# Nanobody mutations against a TFIIB-type zinc ribbon-containing protein

The target is a TFIIB-type zinc ribbon-containing protein from unclassified Candidatus Omnitrophota.

Target sequence: MAVRCPKCGKEYDIALFQFGSRIRCDCGEVFSLKEANRESQDEFGFLKDLLREIEVKKEDEKVLKVQREADKICQMILNPSFDRVDIEIAKQQFLNLLQELFPDKIHLYDLIFEPRFQRLWEQFRR

Starting nanobody, numbered sequentially like the target: QVQLVESGGGLVQPGRSLRLSCAASGYSISFFEMAWYRQAPGKQRELVASILPEGIAIYADSVKGRFTISRDNGKNTVYLQMNSLKPEDTAVYYCNVEDLDYWGQGTQVTVSS

Modelled complex:
């Protein structure tokens, strides 16, 4: 799967963007996976492929398990009795589960799950 | 074809109610946090409400107690019930797949005498 620099369009391997990393293109632009997706030259291409794959697998027991475990972390964030350390431990356990069940989809943690958890934390625990 | 289509906007008097709908097609929203944002002329777009896949809702302080976000995953649709509308609620309202940063085209809500 290829990711394009939002400034010059040079293609990079999606594996370079693990764990929310930013890379520097040869043209000097520094960007993340999320930033590359937002600067579409083939609008909806990456997003459309991701959405199609999720739709095909929506009834899969592994997909449902990952969703339920992500929901549990969100519920922990909404419960003030859990502190930041509790949440970080749960995130690591979730990341290990994602690696076990979907090793070829680990980038989904940084694309979908971590931003969801962080935004929920910021909205509720400010 | 992947789409988010907002509907239900319009012109209403202060104190009245509107219900916005956001219908998704081409993919299931059941796995994603969904949100409503709004943007008034000359202002930055702001979060109004969001709803987690399991149905827990989060609201901006300015709309708490007046607005209710809900989802019907079977109809692949998200709703925003807007009660006790104020002139300050006048804006274009956007549906958004929060996890994917994917946006609808928006629907106009105008609250005016």
């Amino acid at each position: 799967m290829a990711v394009r620099c939002p400034k010059c369009g040079k293609e990079y391997d999606i594996a370079l963007f693990q764990f929310g990393s930013r890379i520097r293109c040869d043209c000097g632009e520094v960007f993340s996976l999320k930033e590359a997706n937002r600067e579409s030259q083939d609008e909806f291409g990456f997003l459309k492929d991701l959405l199609r794959e999720i739709e095909v697998k929506k009834e899969d027991e592994k997909v449902l398990k990952v969703q339920r475990e992500a929901d549990k972390i969100c519920q922990m964030i909404l419960n003030p009795s859990f502190d930041r350390v509790d949440i970080e431990i749960a995130k690591q356990q979730f990341l290990n589960l994602l690696q076990e069940l979907f090793p070829d989809k680990i980038h989904l943690y940084d694309l979908i799950f971590e931003p969801r958890f962080q935004r929920l934390w910021e909205q509720f625990r400010r | 074809q992947v789409q988010l289509v907002e509907s239900g906007g319009g012109l209403v008097q202060p104190g009245r109610s509107l219900r916005l709908s956001c219908a998704a097609s081409g993919y299931s929203i059941s796995f994603f946090e969904m949100a409503w944002y709004r943007q008034a002329p000359g202002k930055q777009r702001e979060l109004v409400a969001s709803i987690l896949p399991e149905g827990i809702a989060i609201y901006a302080d300015s709309v708490k107690g007046r607005f209710t976000i809900s989802r019907d995953n079977g109809k692949n649709t998200v709703y925003l019930q807007m009660n006790s509308l104020k002139p300050e609620d006048t804006a274009v309202y956007y549906c958004n797949v929060e996890d994917l940063d994917y946006w609808g085209q928006g629907t106009q809500v105008t609250v005016s005498s």

All structures and outcomes are computed rather than measured, with each effect judged by comparing predicted interfaces.

## Step 1: F31S+D99L

The binder's Phe31, in CDR1, lies against target Ile54, Lys58, Val63 and Gln67, while Asp99, in CDR3, forms a salt bridge with target Arg116. Does F31S+D99L enhance binding?

Result: No, predicted binding falls sharply, and no reliable pose emerges. Losing either the ring or the charge could be responsible.

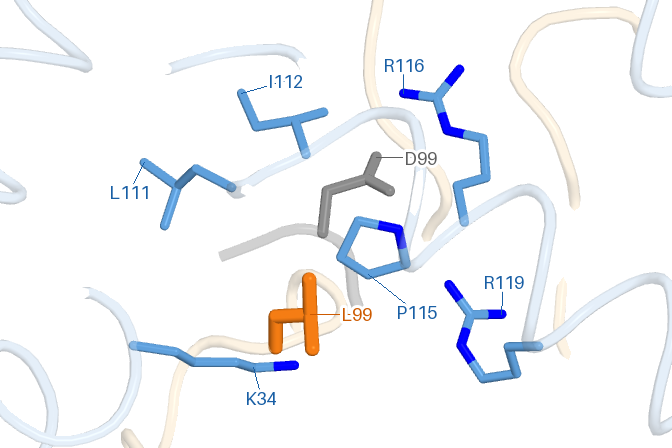
D99L overlaid on the earlier pose, with the old side chain gray, the new one orange, and target residues including Ile112 and Arg116 blue. These views use one predicted model apiece and draw its polar contacts as dashes; the text follows the consensus of the predictions, so the two can differ.

## Step 2: D99Y

Besides pairing with target Arg116, the binder's Asp99 touches target Ile112. Does D99Y hurt binding?

Result: Yes, it hurts predicted binding and leaves the pose uncertain. Tyrosine cannot form the salt bridge, which is the likely cost.

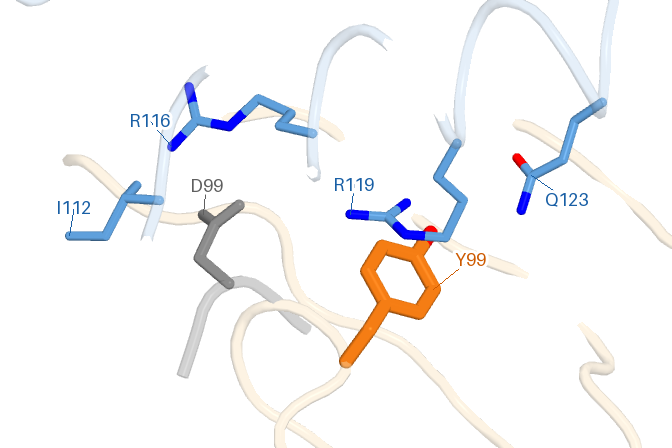
D99Y overlaid on the earlier pose, near target Ile112, Arg116 and Arg119.

## Step 3: Y27R+S28T

In CDR1, Tyr27 rests on target Leu51, and Ser28 makes a backbone hydrogen bond to target Glu55. Does Y27R+S28T strengthen or weaken the complex?

Result: It weakens the modelled complex, whose arrangement becomes unclear. Arginine may suit the leucine less well than a ring does, but neither mutation is tested alone.

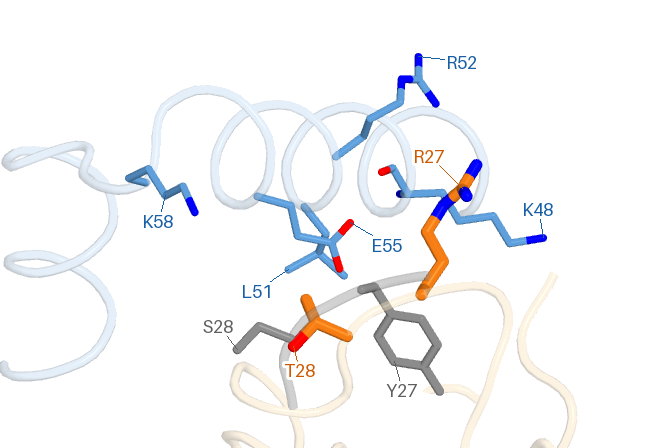
Y27R+S28T near target Lys48, Leu51 and Glu55.

## Step 4: F31Y+Y102T

The binder's Phe31 covers target Ile54 and Val63, and Tyr102, in CDR3, meets target Phe44 and Leu47. Is F31Y+Y102T likely to hurt the interaction?

Result: Yes, it is predicted to, and no dependable pose is found. Both mutations plausibly worsen the match to hydrophobic surfaces, one adding a hydroxyl and the other removing a ring.

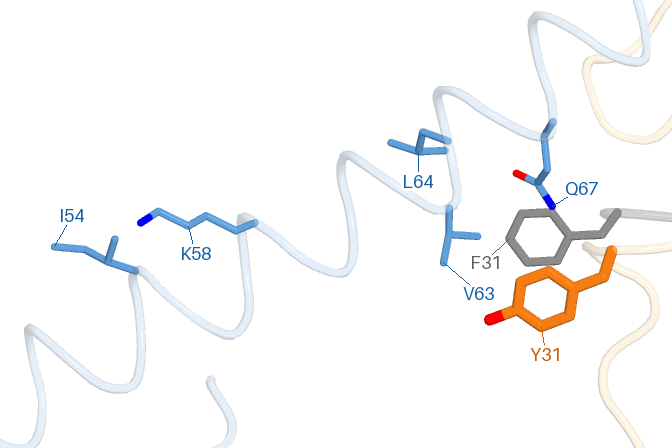
F31Y near target Ile54, Val63 and Gln67.

## Step 5: E33G

Glu33, in CDR1, forms a salt bridge with target Arg119. At a best estimate, does E33G strengthen, weaken or preserve binding?

Result: It greatly weakens predicted binding, leaving the pose unresolved. Glycine removes the charge pair and may also loosen the loop.

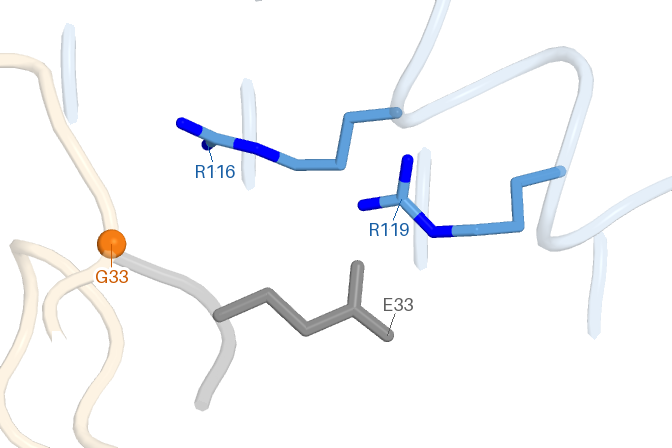
E33G near target Arg116 and Arg119.

## Step 6: D99V

The binder's Asp99 offers its carboxylate to target Arg116. Is D99V something I'd regret ordering?

Result: Probably; predicted binding gets far worse, with no trustworthy pose. Valine and tyrosine both losing suggests that the acid matters more than hydrophobic contact here.

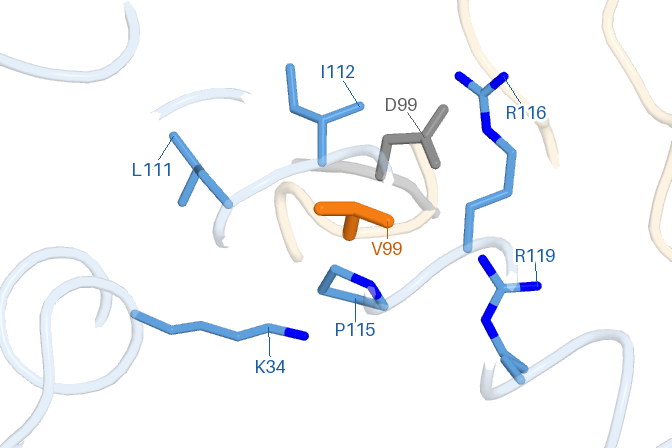
D99V overlaid on the earlier pose, near target Ile112, Pro115 and Arg116.

## Step 7: F31T+L52V

The binder's Phe31 spans a target patch including Ile54 and Gln67, while Leu52, in CDR2, touches target Cys74 and Arg116. Does F31T+L52V enhance binding?

Result: No, computed binding drops steeply, and the binder cannot be placed reliably. Both side chains shrink, probably giving up packing.

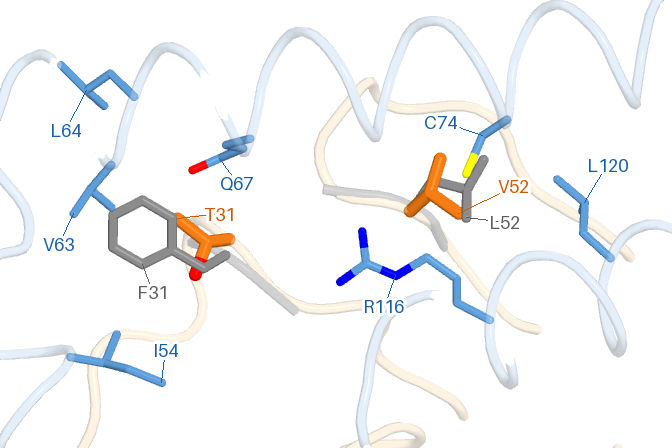
F31T+L52V overlaid on the earlier pose, near target Ile54, Gln67, Cys74 and Arg116.

## Step 8: L52M

The binder's Leu52 sits against target Cys74 and Arg116. Does L52M hurt binding?

Result: No, it is predicted to help, giving the best design so far. Met52 contacts target Arg116 and Leu120, and the binder's Ile56 gains target Cys74 and Leu120. A longer, flexible side chain may fit this surface better.

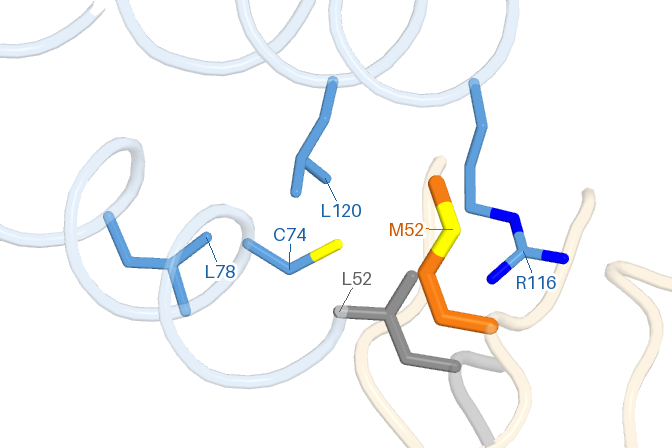
L52M near target Cys74, Arg116 and Leu120.

## Step 9: E98Y

Glu98, in CDR3, forms a salt bridge with target Arg119. With Met52 in place, does E98Y strengthen or weaken the complex?

Result: It greatly weakens the predicted complex, and the pose is uncertain. In this design, tyrosine apparently cannot make up for the lost charge pair.

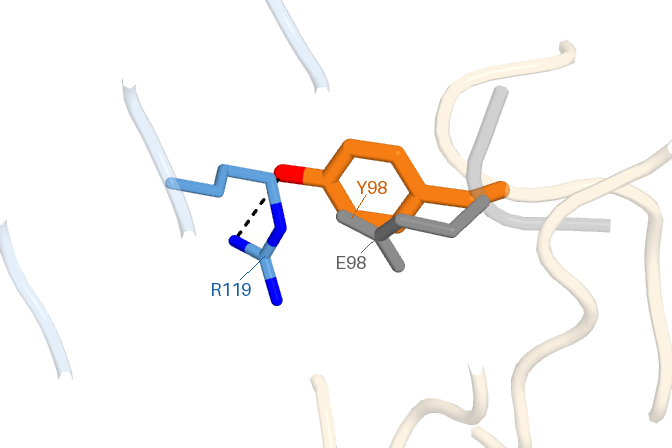
E98Y beside target Arg119.

## Step 10: E54L+I56L

In CDR2, Glu54 lies close to the target's similarly charged Asp71, and Ile56 touches target Cys74, Leu78, Leu120 and Phe124. Could you tell me whether E54L+I56L is likely to hurt the interaction?

Result: No, it is expected to help, and both mutations are kept. The pose shifts: the binder's Leu54 meets target Gln67, Arg68 and Asp71, and its Leu56 meets target Cys74, Gln75 and Leu78. Relief of charge repulsion is plausible, though either mutation could contribute.

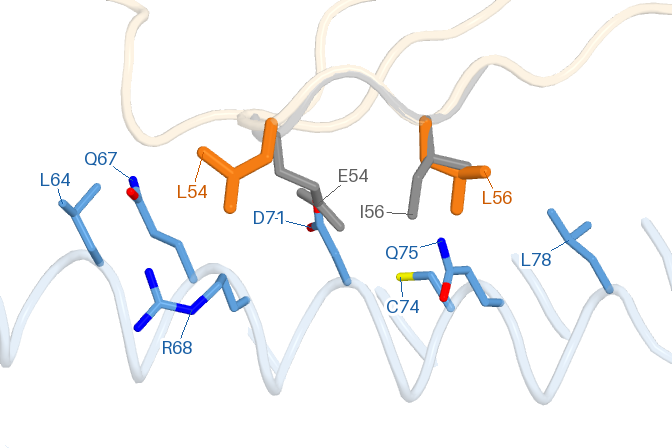
E54L+I56L near target Gln67, Asp71 and Leu78, with the old binder overlaid on the new pose.

## Step 11: E33M+E98Y+D101N

The binder's Glu33 and Glu98 both pair with target Arg119, while Asp101, in CDR3, has no consistent partner. Would you estimate that E33M+E98Y+D101N strengthens, weakens or preserves binding?

Result: It strengthens predicted binding, and all three carry forward. In a shifted pose, Met33 touches target Arg116, while Tyr98 lies along target Arg116, Arg119, Leu120 and Gln123, hydrogen bonding to the last three, partly through backbone atoms. The binder's Asn101 and framework Tyr37 also hydrogen bond to Arg119.

This network seems to replace the salt bridges. Since E98Y alone loses, its value evidently depends on one or both accompanying mutations.

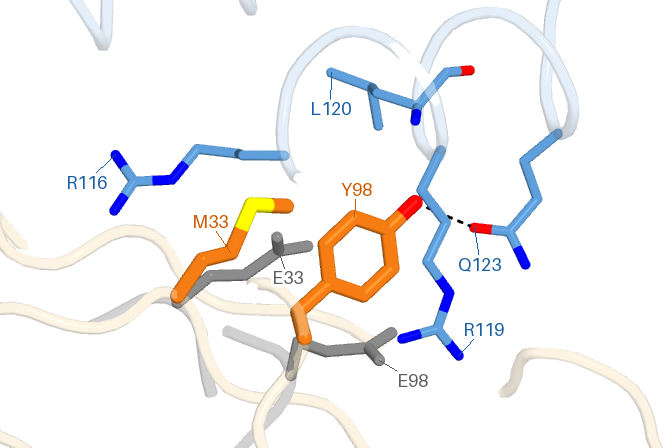
E33M+E98Y near target Arg116, Arg119, Leu120 and Gln123.

## Step 12: Y98E

The binder's Tyr98 now follows the target helix from Arg116 to Gln123. Would I regret ordering the reversal, Y98E?

Result: Probably; modelled binding gets worse. Glu98 keeps only a backbone hydrogen bond to target Arg119, and the binder's Tyr37 loses that arginine. Glu98's earlier salt bridge does not return, suggesting that this pose favors the ring.

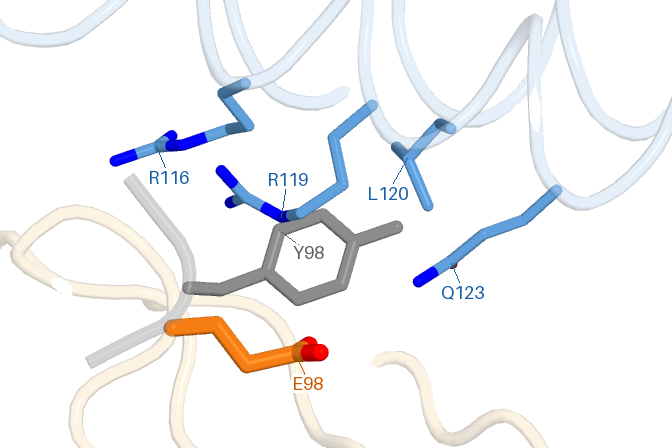
Y98E near target Arg119, Leu120 and Gln123.

## Step 13: Y27D

The binder's Tyr27 now touches target Phe44, Leu47 and Lys48, and hydrogen bonds to that leucine's backbone. Does Y27D enhance binding?

Result: No, it reduces predicted binding. Asp27 makes no lasting contact, and the binder's Val2 and Leu100 lose target Phe44. A short acid probably cannot cover this largely hydrophobic patch.

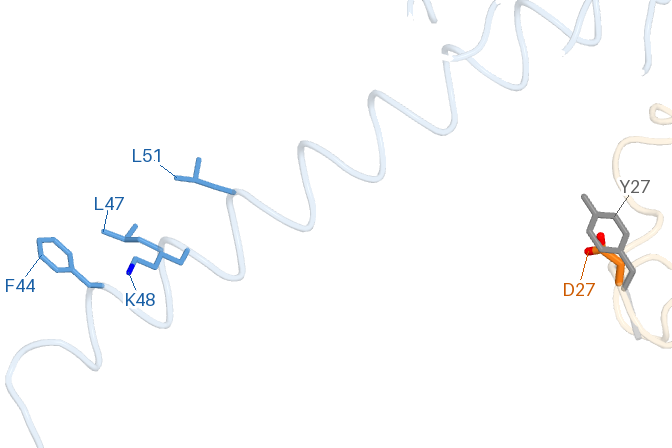
Y27D near target Phe44, Leu47 and Lys48.

## Step 14: Y98Q

The binder's Tyr98 combines packing and hydrogen bonding around target Arg119, Leu120 and Gln123. Does Y98Q hurt binding?

Result: Yes, it hurts computed binding. The pose moves, Gln98 only grazes target Arg119, and the binder's Tyr37 loses its hydrogen bond there. Polarity without the ring appears insufficient.

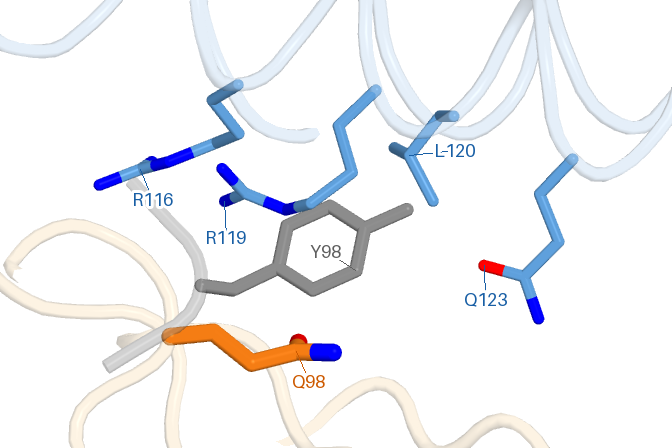
Y98Q near target Arg119, Leu120 and Gln123.

## Step 15: S30R+I58S+D99N

Ser30 in CDR1 brushes target Glu55, Ile58 in CDR2 rests on target Leu78 and Phe124, and Asp99 in CDR3 pairs with target Arg116. Does S30R+I58S+D99N strengthen or weaken the complex?

Result: It severely weakens the modelled complex, leaving no convincing pose. This fits the earlier losses on replacing Asp99, but the other mutations may share the blame.

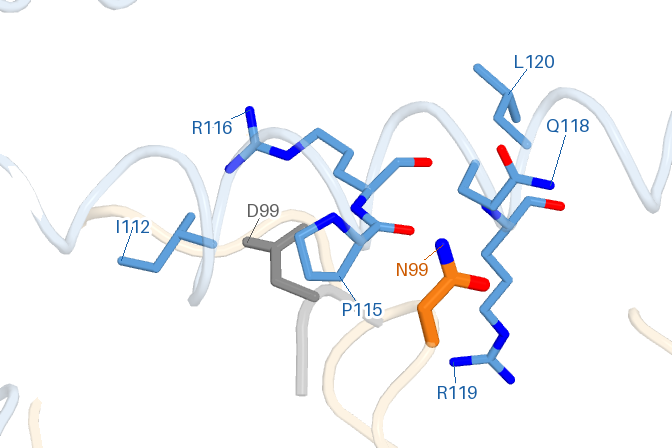
D99N overlaid on the earlier pose, near target Ile112, Arg116 and Arg119.

## Step 16: F32W

Phe32, in CDR1, nestles against target Leu47 and Ile112. Is F32W likely to hurt the interaction?

Result: Yes, predicted binding is far worse. Trp32 keeps both contacts and adds target Phe44 and Leu51, while the binder's Tyr37 loses packing against target Arg119. The contacts do not explain so large a drop.

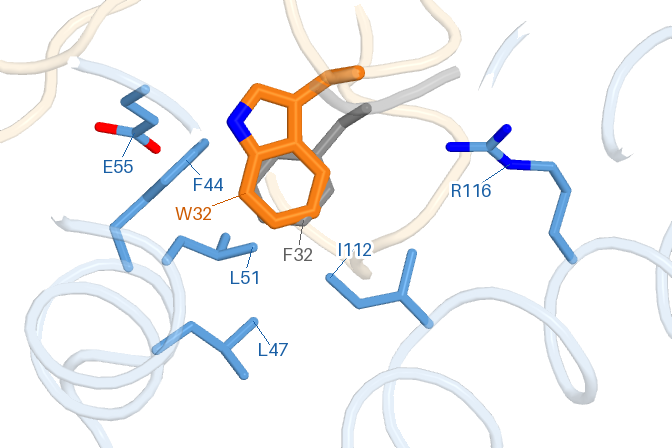
F32W near target Phe44, Leu47, Leu51 and Ile112.

## Step 17: L54F+N96L

The binder's Leu54 touches target Gln67 and Arg68, and Asn96, in CDR3, hydrogen bonds to target Arg119. What is your best estimate: does L54F+N96L strengthen, weaken or preserve binding?

Result: It greatly weakens predicted binding. Phe54 adds target Leu64, but Leu96 scarcely reaches target Arg119, and the binder's Tyr37 lets go of it. Disruption of that polar network is a likely cause, though neither mutation is isolated.

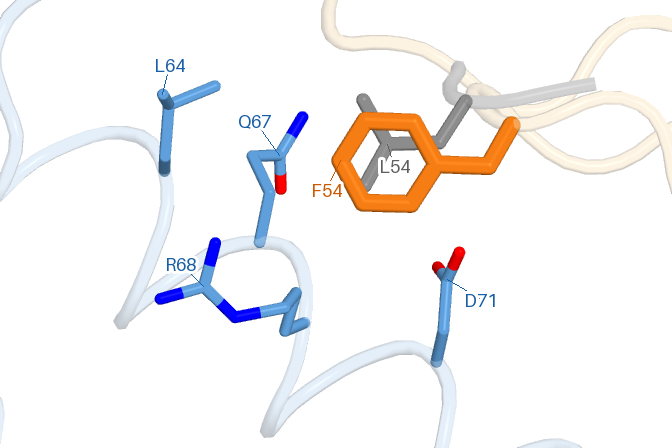
L54F near target Leu64, Gln67 and Arg68.

## Step 18: Y27H

The binder's Tyr27 lies across target Phe44, Leu47 and Lys48. Is Y27H something I'd regret ordering?

Result: No, it improves predicted binding and is kept. His27 retains target Phe44 and Lys48 but loses the packing and hydrogen bond at target Leu47. A ring may preserve packing that aspartate cannot, although the contacts do not explain the gain over tyrosine.

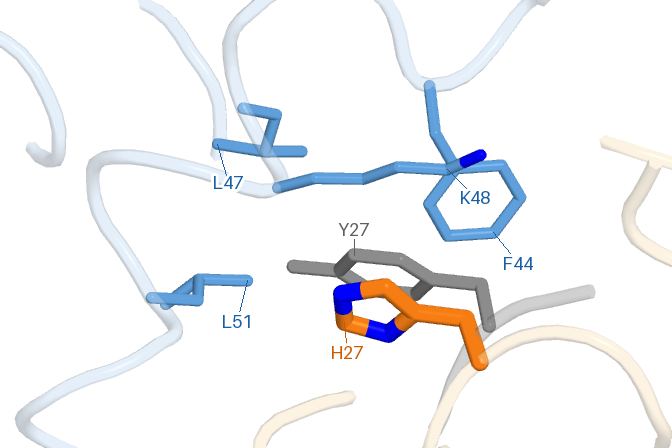
Y27H near target Phe44, Leu47 and Lys48.

## Which design comes out best?

The overall best carries Y27H+E33M+L52M+E54L+I56L+E98Y+D101N. Its interface is confidently predicted and ranks far above the starting one.

Final sequence: QVQLVESGGGLVQPGRSLRLSCAASGHSISFFMMAWYRQAPGKQRELVASIMPLGLAIYADSVKGRFTISRDNGKNTVYLQMNSLKPEDTAVYYCNVYDLNYWGQGTQVTVSS

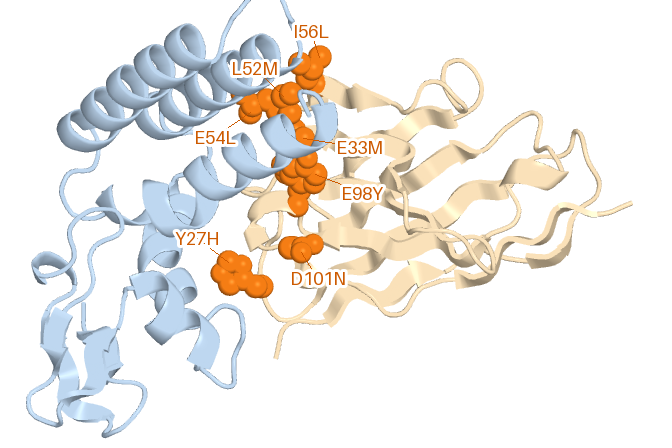
The final complex, with the target pale blue, the binder pale orange and the mutated side chains as orange spheres.

## What does this target want from a binder?

The predictions favor different partners for two target arginines. Arg116 prefers the binder's acidic Asp99, and every variant replacing it loses. Arg119 does best with neutral hydrogen bonding partners: the binder's Tyr37, Asn96, Tyr98 and Asn101. Tyr98 helps alongside Met33 and Asn101, but not when introduced alone.

They also favor rings over the target's hydrophobic surface around Phe44, Leu51 and Ile112, with histidine at binder position 27 and phenylalanine at 31 and 32. In CDR2, nonpolar Met52, Leu54, Leu56 and Ile58 suit the target helix from Gln67 to Leu78.

In the binder, they argue against aspartate at 27, tryptophan at 32, glycine at 33, and removing the ring at 98 once its network forms. On the weaker evidence of combined mutations, they also discourage shrinking Phe31, making Asn96 hydrophobic, or leaving an acid beside target Asp71.